The target is a helix-turn-helix type 11 domain-containing protein from Lachnospiraceae, possibly a single domain of it, with the sequence: MDTAHRRMEIISILSVKRHITSRELAWELGVTMCTIHHDIFVLSFDYPIYTKPGCCGGVFITENYKPYTTCITSFLHYNK

The starting binder is an antibody Fv with the sequence: VH: QVQLVQSGAEVKKPGSSVKVSCKASGGSLDLRYISWVRQAPGQGLEWMGSIRLRIGFLNYAQKFQGRVTITADESTSTAYMELSSLRSEDTAVYYCARWTDDTLPHWGQGTLVTVSS VL: DIQMTQSPSSVSASVGDRVTITCRASQGIIFFLNWYQQKPGKAPKLLIYAAYFLQSGVPSRFSGSGSGTDFTLTISSLQPEDFATYYCQQVQPSGTFGQGTKVEIK

The predicted pose of the binder on its target:
Amino acid sequence: MDTAHRRMEIISILSVKRHITSRELAWELGVTMCTIHHDIFVLSFDYPIYTKPGCCGGVFITENYKPYTTCITSFLHYNK
Amino acid sequence: QVQLVQSGAEVKKPGSSVKVSCKASGGSLDLRYISWVRQAPGQGLEWMGSIRLRIGFLNYAQKFQGRVTITADESTSTAYMELSSLRSEDTAVYYCARWTDDTLPHWGQGTLVTVSS
Amino acid sequence: DIQMTQSPSSVSASVGDRVTITCRASQGIIFFLNWYQQKPGKAPKLLIYAAYFLQSGVPSRFSGSGSGTDFTLTISSLQPEDFATYYCQQVQPSGTFGQGTKVEIK
């Protein structure tokens, strides 16, 4: 999966899940967390991506954003 | 080589407005993400606002809300920042900065705006 | 707006010293943080992006670490050309800078 395809997959995943950690994204896409962080940083120039801290934190994309939505725990584990 | 070229230095009176331009040179450039940052003499960097052109998202620092207007013209590869109701504390060097797909930021050379009566 | 608190305000160090500069965000920003170097009369130069990625052409003595709210820029062995002011910047959701840290060589 090339970089452009992987980045579009990240957007697709974020659009469906609304809230996911960088670790979970790395696991789903079979890449390192470093690769995901770089991708998310670059994507943030073209998409309304933001992050939130804490146990309900992670990476989000918004169409009609509502902050403080449900907490999604780290149950989905990713090995780095 | 990509460069950001800003308009020249300006001297303004209190109460007036200034509009600084920032043109990408060296070919057809995408103005995806432009930030405006200023620096008063002897002071730190102060973010004024950003525009993410592809999503139409415009974000102003709270301090400048109501006085700053950031626009861009893709056909000329030029971004603009207009600051109204100028005061002496608005004397600063104003920078534009552009981000690209390669994450390399390009900074303009800076535009000195002096506000004096 | 997210506030960025940078420390120390200045540091005086010798060539070869390890210098550490910290930056704290008022809210968690995970990895949306950049580090810049600025010399007098010049535009800022990007050193580190996304908390820990070294920009192309930047010497490897510069490194970034941290996540969430607490971030660190380290210069492992200070060189004479590293005399400058350093800024952190949170990039999303806003673009707020820290107050700056002036590094002076003794």

All structures and binding effects described here are computational predictions, with no experimental measurement behind them. Numbering runs sequentially along each chain; binder residues carry the prefix VH or VL, and unprefixed residues belong to the target.

The site centres on a helical stretch from C34 to D46, which presents H37, H38, F41 and F45, and continues through a loop at Y47 and P48 into a strand from I49 to T51. In the starting design, VL covers the histidines, I40, F41 and T51, while VH also reaches F41 and covers S44 to P48, with VH R32 and VH R54 forming salt bridges to D46. Each candidate is made from, and compared with, the best design so far, called the incumbent.

The takeaway for the first candidate, VL Y49F, is that predicted binding holds steady. This framework tyrosine lies against H38 and F41 and hydrogen bonds to H38. Phenylalanine lacks the hydroxyl but keeps both packing contacts in a shifted pose, which suggests that the hydrogen bond adds little. The starting design remains the incumbent.

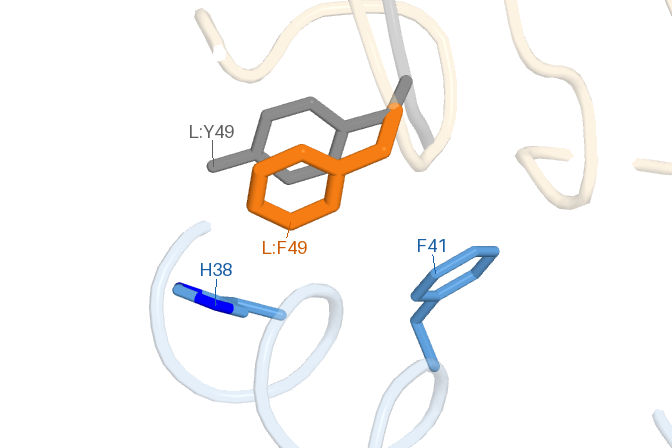
VL Y49F beside H38 and F41, with the old side chain in gray, the new one in orange and target residues in blue. The close-ups each come from a single predicted structure, whose polar contacts are dashed; the text counts only contacts that most of the models share.

Put simply, VL F32W is predicted to make the binder hold the target more tightly. In CDR-L1, the phenylalanine contacts I40, F41, S44 and T51. Tryptophan keeps all four and adds a hydrogen bond to T51, while the pose adjusts so that VL Q92 bonds to the I49 backbone and meets Y50. A broad ring bearing an NH donor plausibly suits this partly polar patch. This candidate becomes the incumbent.

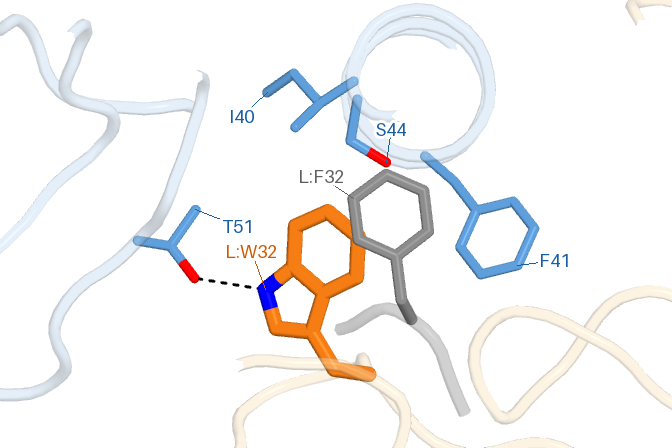
VL F32W with I40, F41, S44 and T51.

With VH I55L applied, binding is expected to be reduced. The incumbent's CDR-H2 isoleucine rests on D46, Y47, P48 and Y65, and leucine retains all but Y65. Because the two side chains have the same size and similar hydrophobicity, the position of the branch probably accounts for the difference. Isoleucine stays.

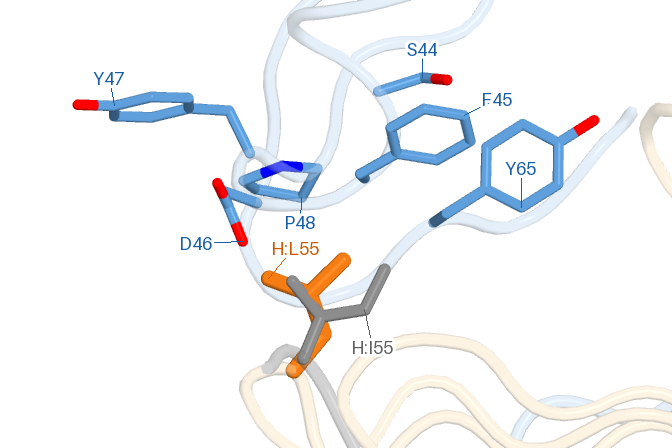
VH I55L with the target segment from S44 to P48 and Y65.

According to the structural model, VH I55L + VL Y49F decreases binding. The Y65 contact and the H38 hydrogen bond disappear, as they do separately. In the shifted pose, VH D102 gains a salt bridge to R7 and packing against D46 passes from VH R54 to VH R32, without rescuing the pair. The single substitutions point to the leucine as the likelier cause, and neither is kept.

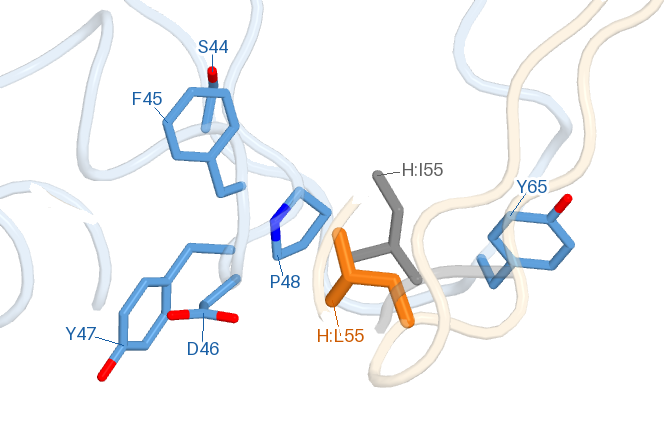
VH I55L, from the pair with VL Y49F, near D46, Y47, P48 and Y65.

For VH W99E, the computed verdict is a loss. The CDR-H3 tryptophan spans F41 and F45, one helical turn apart, whereas glutamate reaches only F45. The pose moves, and VL Q92 loses its hold on I49 and Y50. A smaller, charged side chain is probably a poor cover for two phenyl rings, and the incumbent stands.

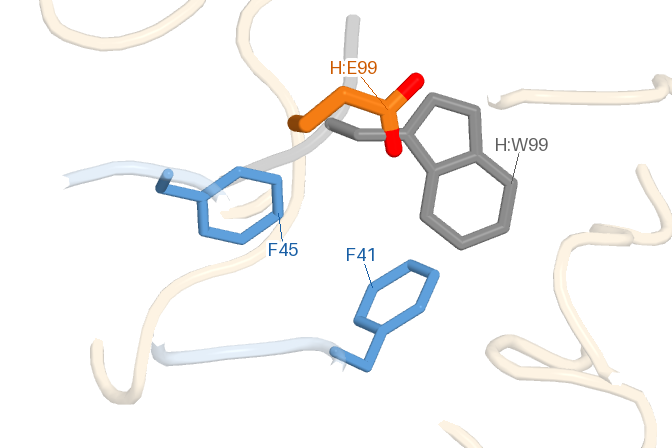
VH W99E with F41 and F45.

The takeaway for VH T103W is that predicted binding deteriorates. This CDR-H3 threonine only grazes V42, while tryptophan lies against both V42 and F45, and the altered pose adds packing between VH R32 and D46. These contacts do not explain the loss, but they show that extra packing need not improve a design. Threonine is retained.

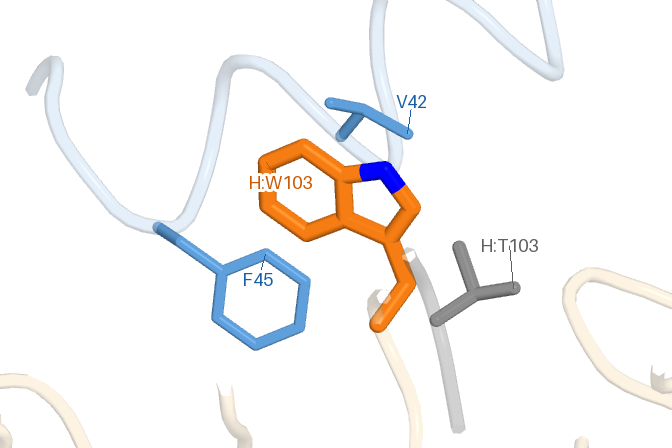
VH T103W with V42 and F45.

In short, VH R54S + VH F57Y is predicted to loosen the binder's hold. Both positions lie in CDR-H2. Serine gives up the arginine's packing and salt bridge with D46 for a hydrogen bond to the F45 backbone, and the ring at VH 57 moves from Y78 to Y65 and P67. Uncovering D46 may be costly, but the two effects cannot be separated, and the pair is discarded.

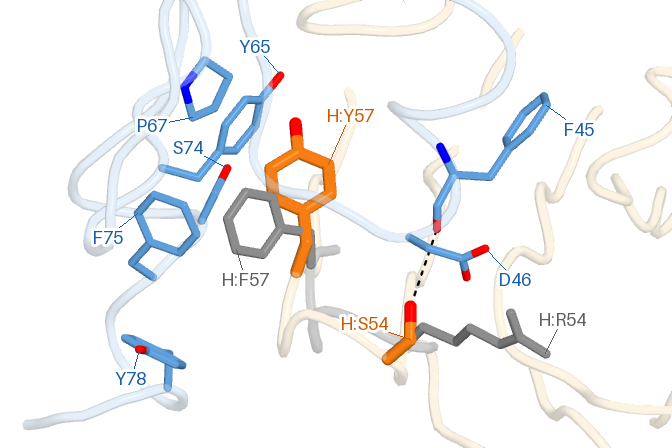
VH R54S + VH F57Y with target residues including F45, D46, Y65, P67 and Y78.

With VH I55L + VH W99F in place, modelled binding is reduced. The leucine now touches only Y47 and P48, and the smaller CDR-H3 ring keeps F45 but loses F41. Thinner packing at both sites is a plausible cause, although the leucine is unfavorable alone, so the phenylalanine's share is unknown. The incumbent is unchanged.

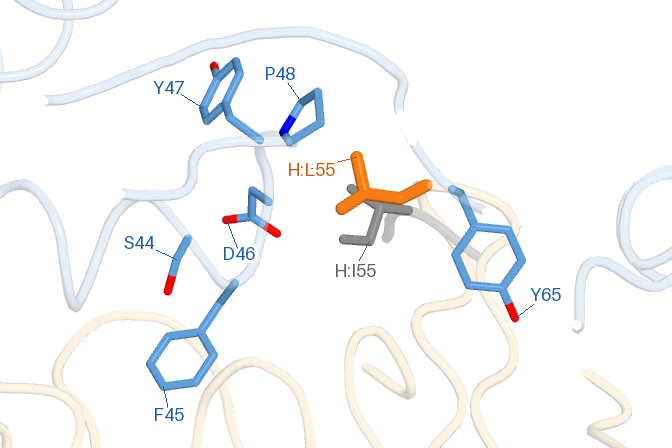
VH I55L, from the pair with VH W99F, near D46, Y47, P48 and Y65.

The model indicates that VH L53E decreases binding. Neither leucine nor glutamate makes a consistent target contact from this CDR-H2 position, so the contacts offer no explanation. An added negative charge in the loop facing D46, or a change in that loop's shape, might be responsible. The substitution is not kept.

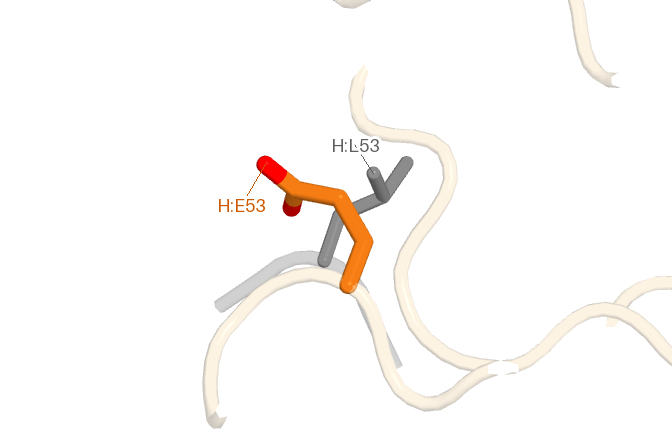
VH L53E, with no target residue close enough to be drawn.

For VH L58I + VL W32F, the predicted verdict is a loss. VH 58, in CDR-H2, has no stable contact with the target in either form. The restored VL phenylalanine packs widely, now reaching I49 and Y50, and its neighbours gain contacts, but its hydrogen bond to T51 and that of VL Q92 to I49 are gone. This mirrors the earlier gain from tryptophan, though a contribution from VH L58I cannot be excluded. Neither change is carried forward.

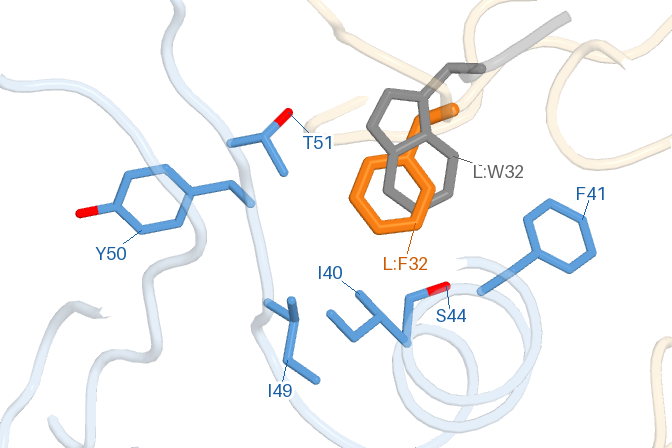
VL W32F with I40, F41, S44, I49, Y50 and T51.

The takeaway for VL W32Y is that predicted binding deteriorates sharply. The tryptophan contacts I40, F41, S44 and T51, but the tyrosine candidate cannot be placed reliably on the target, leaving no new contacts to compare. Since phenylalanine does support a defined complex, the smaller ring alone seems an insufficient reason, and the hydroxyl may be hard to accommodate. Tryptophan stays.

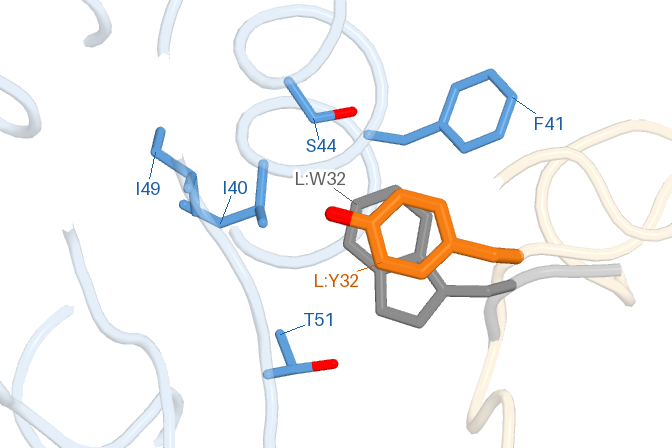
VL W32Y with I40, F41, S44, I49 and T51.

Put simply, VL I30Y is predicted to leave the binder holding about as tightly as before. The CDR-L1 isoleucine lies along T51, K52 and P53. Tyrosine keeps the first two and exchanges P53 for G58, bonding to its backbone. As the pose shifts, VL Y52 gains contacts with C34 and H37 while VL F31 leaves T51. The exchanges appear to cancel, and the incumbent remains.

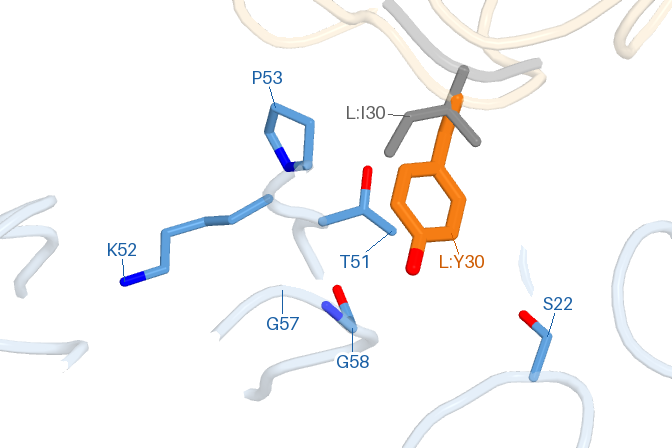
VL I30Y with target residues including T51, K52, P53 and G58.

With VH R54E + VH T100V applied, binding is expected to be greatly reduced. In the incumbent, the arginine forms a salt bridge with D46 and the CDR-H3 threonine just brushes F45; the candidate yields no trustworthy arrangement of the complex. Repulsion between the new glutamate and D46 is a reasonable inference, although neither substitution is tested alone. Both are dropped.

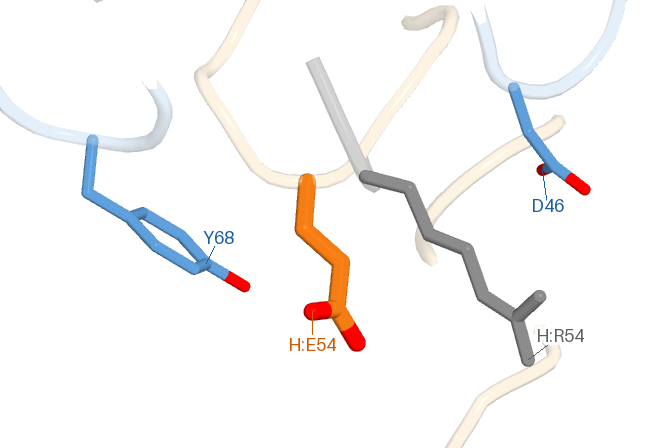
VH R54E, laid onto the incumbent's pose, with D46 and Y68.

According to the structural model, VH F57M + VH D101E increases binding. In CDR-H2, the phenylalanine's contact with Y78 gives way to a light touch of methionine on P48. In CDR-H3, the aspartate sits near the like-charged D46, whereas the longer glutamate skims V42 and F45. Relief of that repulsion may help, but the gain cannot be assigned to either substitution. Both join VL F32W in the new incumbent.

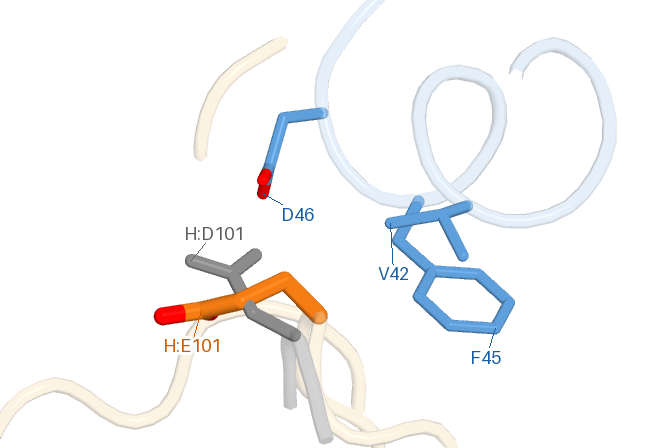
VH D101E with V42, F45 and D46.

For VL F31P + VL F53H, the computed verdict is a large loss. In the incumbent, VL F31 of CDR-L1 covers H37, I40 and F41, and VL F53 of CDR-L2 covers C34 and H38. The candidate has no dependable pose. Proline removes an aromatic ring and constrains the backbone, while histidine is smaller and more polar than phenylalanine, so either could disturb packing along the helix. The pair is set aside.

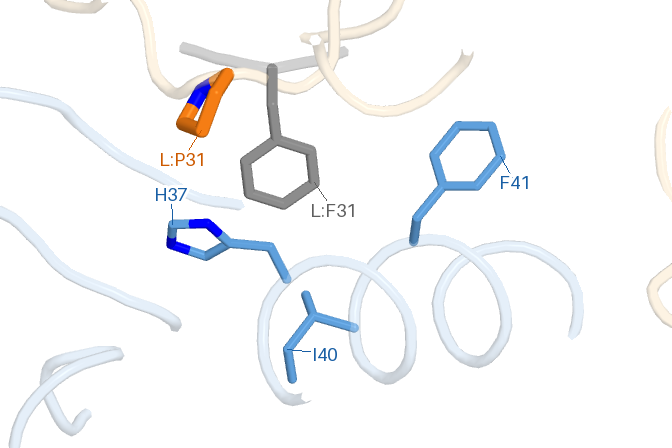
VL F31P with H37, I40 and F41.

The takeaway for VH R32G + VL I30D is that predicted binding improves. In CDR-H1, a salt bridge to D46 is replaced by a hydrogen bond from the glycine backbone. In CDR-L1, aspartate trades packing on T51, K52 and P53 for a hydrogen bond to T51. The pose shifts, bringing VH R54 against Y47, VH M57 against Y65 and VH W99 against F41, while VH I55 leaves Y47 and VH R54 loses its own salt bridge to D46. The smaller or more polar residues may let the Fv settle more favorably, though their contributions are not isolated. This candidate becomes the incumbent.

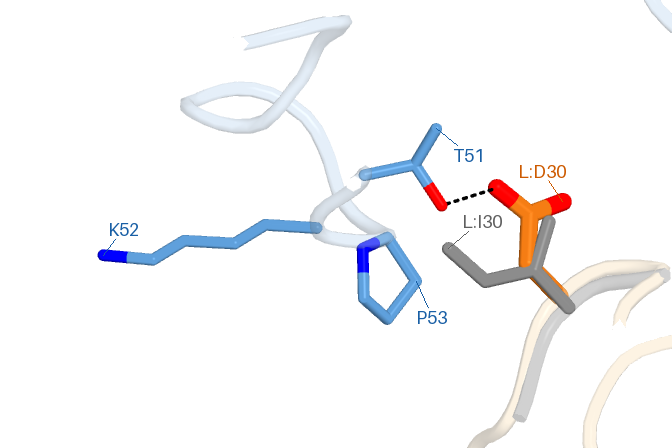
VL I30D with T51, K52 and P53.

In short, VL N34E is predicted to weaken the binder's hold. Both asparagine and glutamate touch F41 from the end of CDR-L1, but the pose changes, parting VH W99 from F41 and VH M57 from Y65. A longer, charged side chain probably fits poorly beside this well-covered phenyl ring. Asparagine is retained.

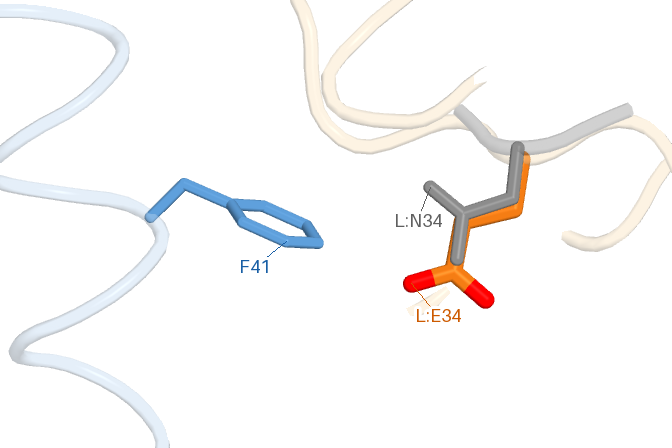
VL N34E with F41.

With VH I55L + VL Q92Y applied, modelled binding is reduced. Leucine preserves the contact with P48, and the CDR-L3 tyrosine still meets Y50, but the glutamine's hydrogen bond to the I49 backbone is lost as the pose moves. An amide may suit this strand better than a ring does, although the leucine is unfavorable in an earlier background and could account for the result. The incumbent stands.

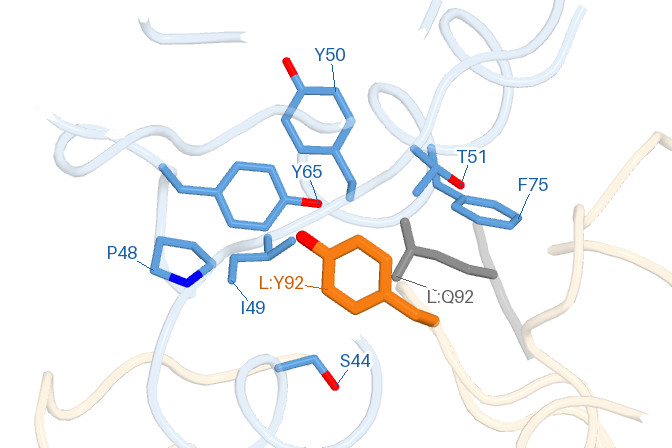
VL Q92Y with target residues including P48, I49, Y50 and T51.

The best design overall carries VH R32G + VH F57M + VH D101E + VL I30D + VL F32W. It is predicted to bind far better than the starting design, with moderate confidence in the modelled interface, and its sequence is: VH: QVQLVQSGAEVKKPGSSVKVSCKASGGSLDLGYISWVRQAPGQGLEWMGSIRLRIGMLNYAQKFQGRVTITADESTSTAYMELSSLRSEDTAVYYCARWTEDTLPHWGQGTLVTVSS VL: DIQMTQSPSSVSASVGDRVTITCRASQGIDFWLNWYQQKPGKAPKLLIYAAYFLQSGVPSRFSGSGSGTDFTLTISSLQPEDFATYYCQQVQPSGTFGQGTKVEIK

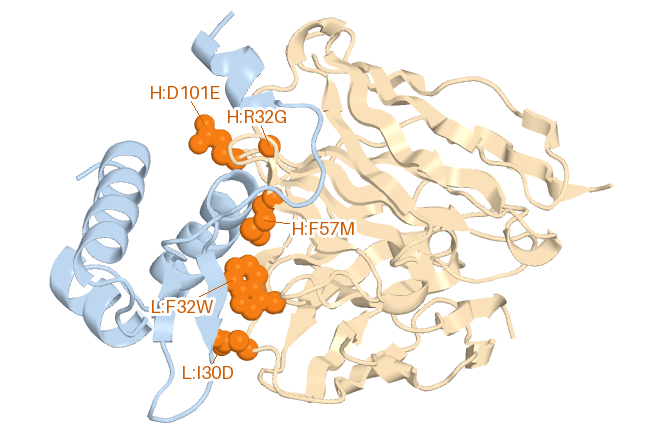
The whole final complex, with the target in pale blue, the binder in pale orange and the side chains that differ from the start as orange spheres.

Taken together, the predictions favor aromatic cover for the target helix, combined with hydrogen bonds to the adjoining strand. The clearest preference is for tryptophan at VL 32, which packs against I40, F41 and S44 while bonding to T51. VH W99 spans F41 and F45, supported by VH Y33 and VH R52 at F45 and by the neutral VL N34 at F41. VL F31, VL Y52 and VL F53 cover the region around the histidines, where VL 49 accepts either tyrosine or phenylalanine. Along the strand, the favored design bonds to I49 through VL Q92 and to T51 through VL D30, although VL 30 tolerates quite different side chains. Beside P48, isoleucine is preferred to leucine at VH 55.

Around D46, the predictions do not require salt bridges. They favor a combination of glycine at VH 32, a packing arginine at VH 54 and glutamate at VH 101, with methionine at VH 57 reaching Y65, though the evidence at these positions comes only from paired substitutions. They disfavor glutamate beside F41, at VH 99 or VL 34, and in CDR-H2, at VH 53 and probably VH 54. They also argue against tyrosine at VL 32, tryptophan at VH 103, and the joint replacement of VL F31 and VL F53 by proline and histidine.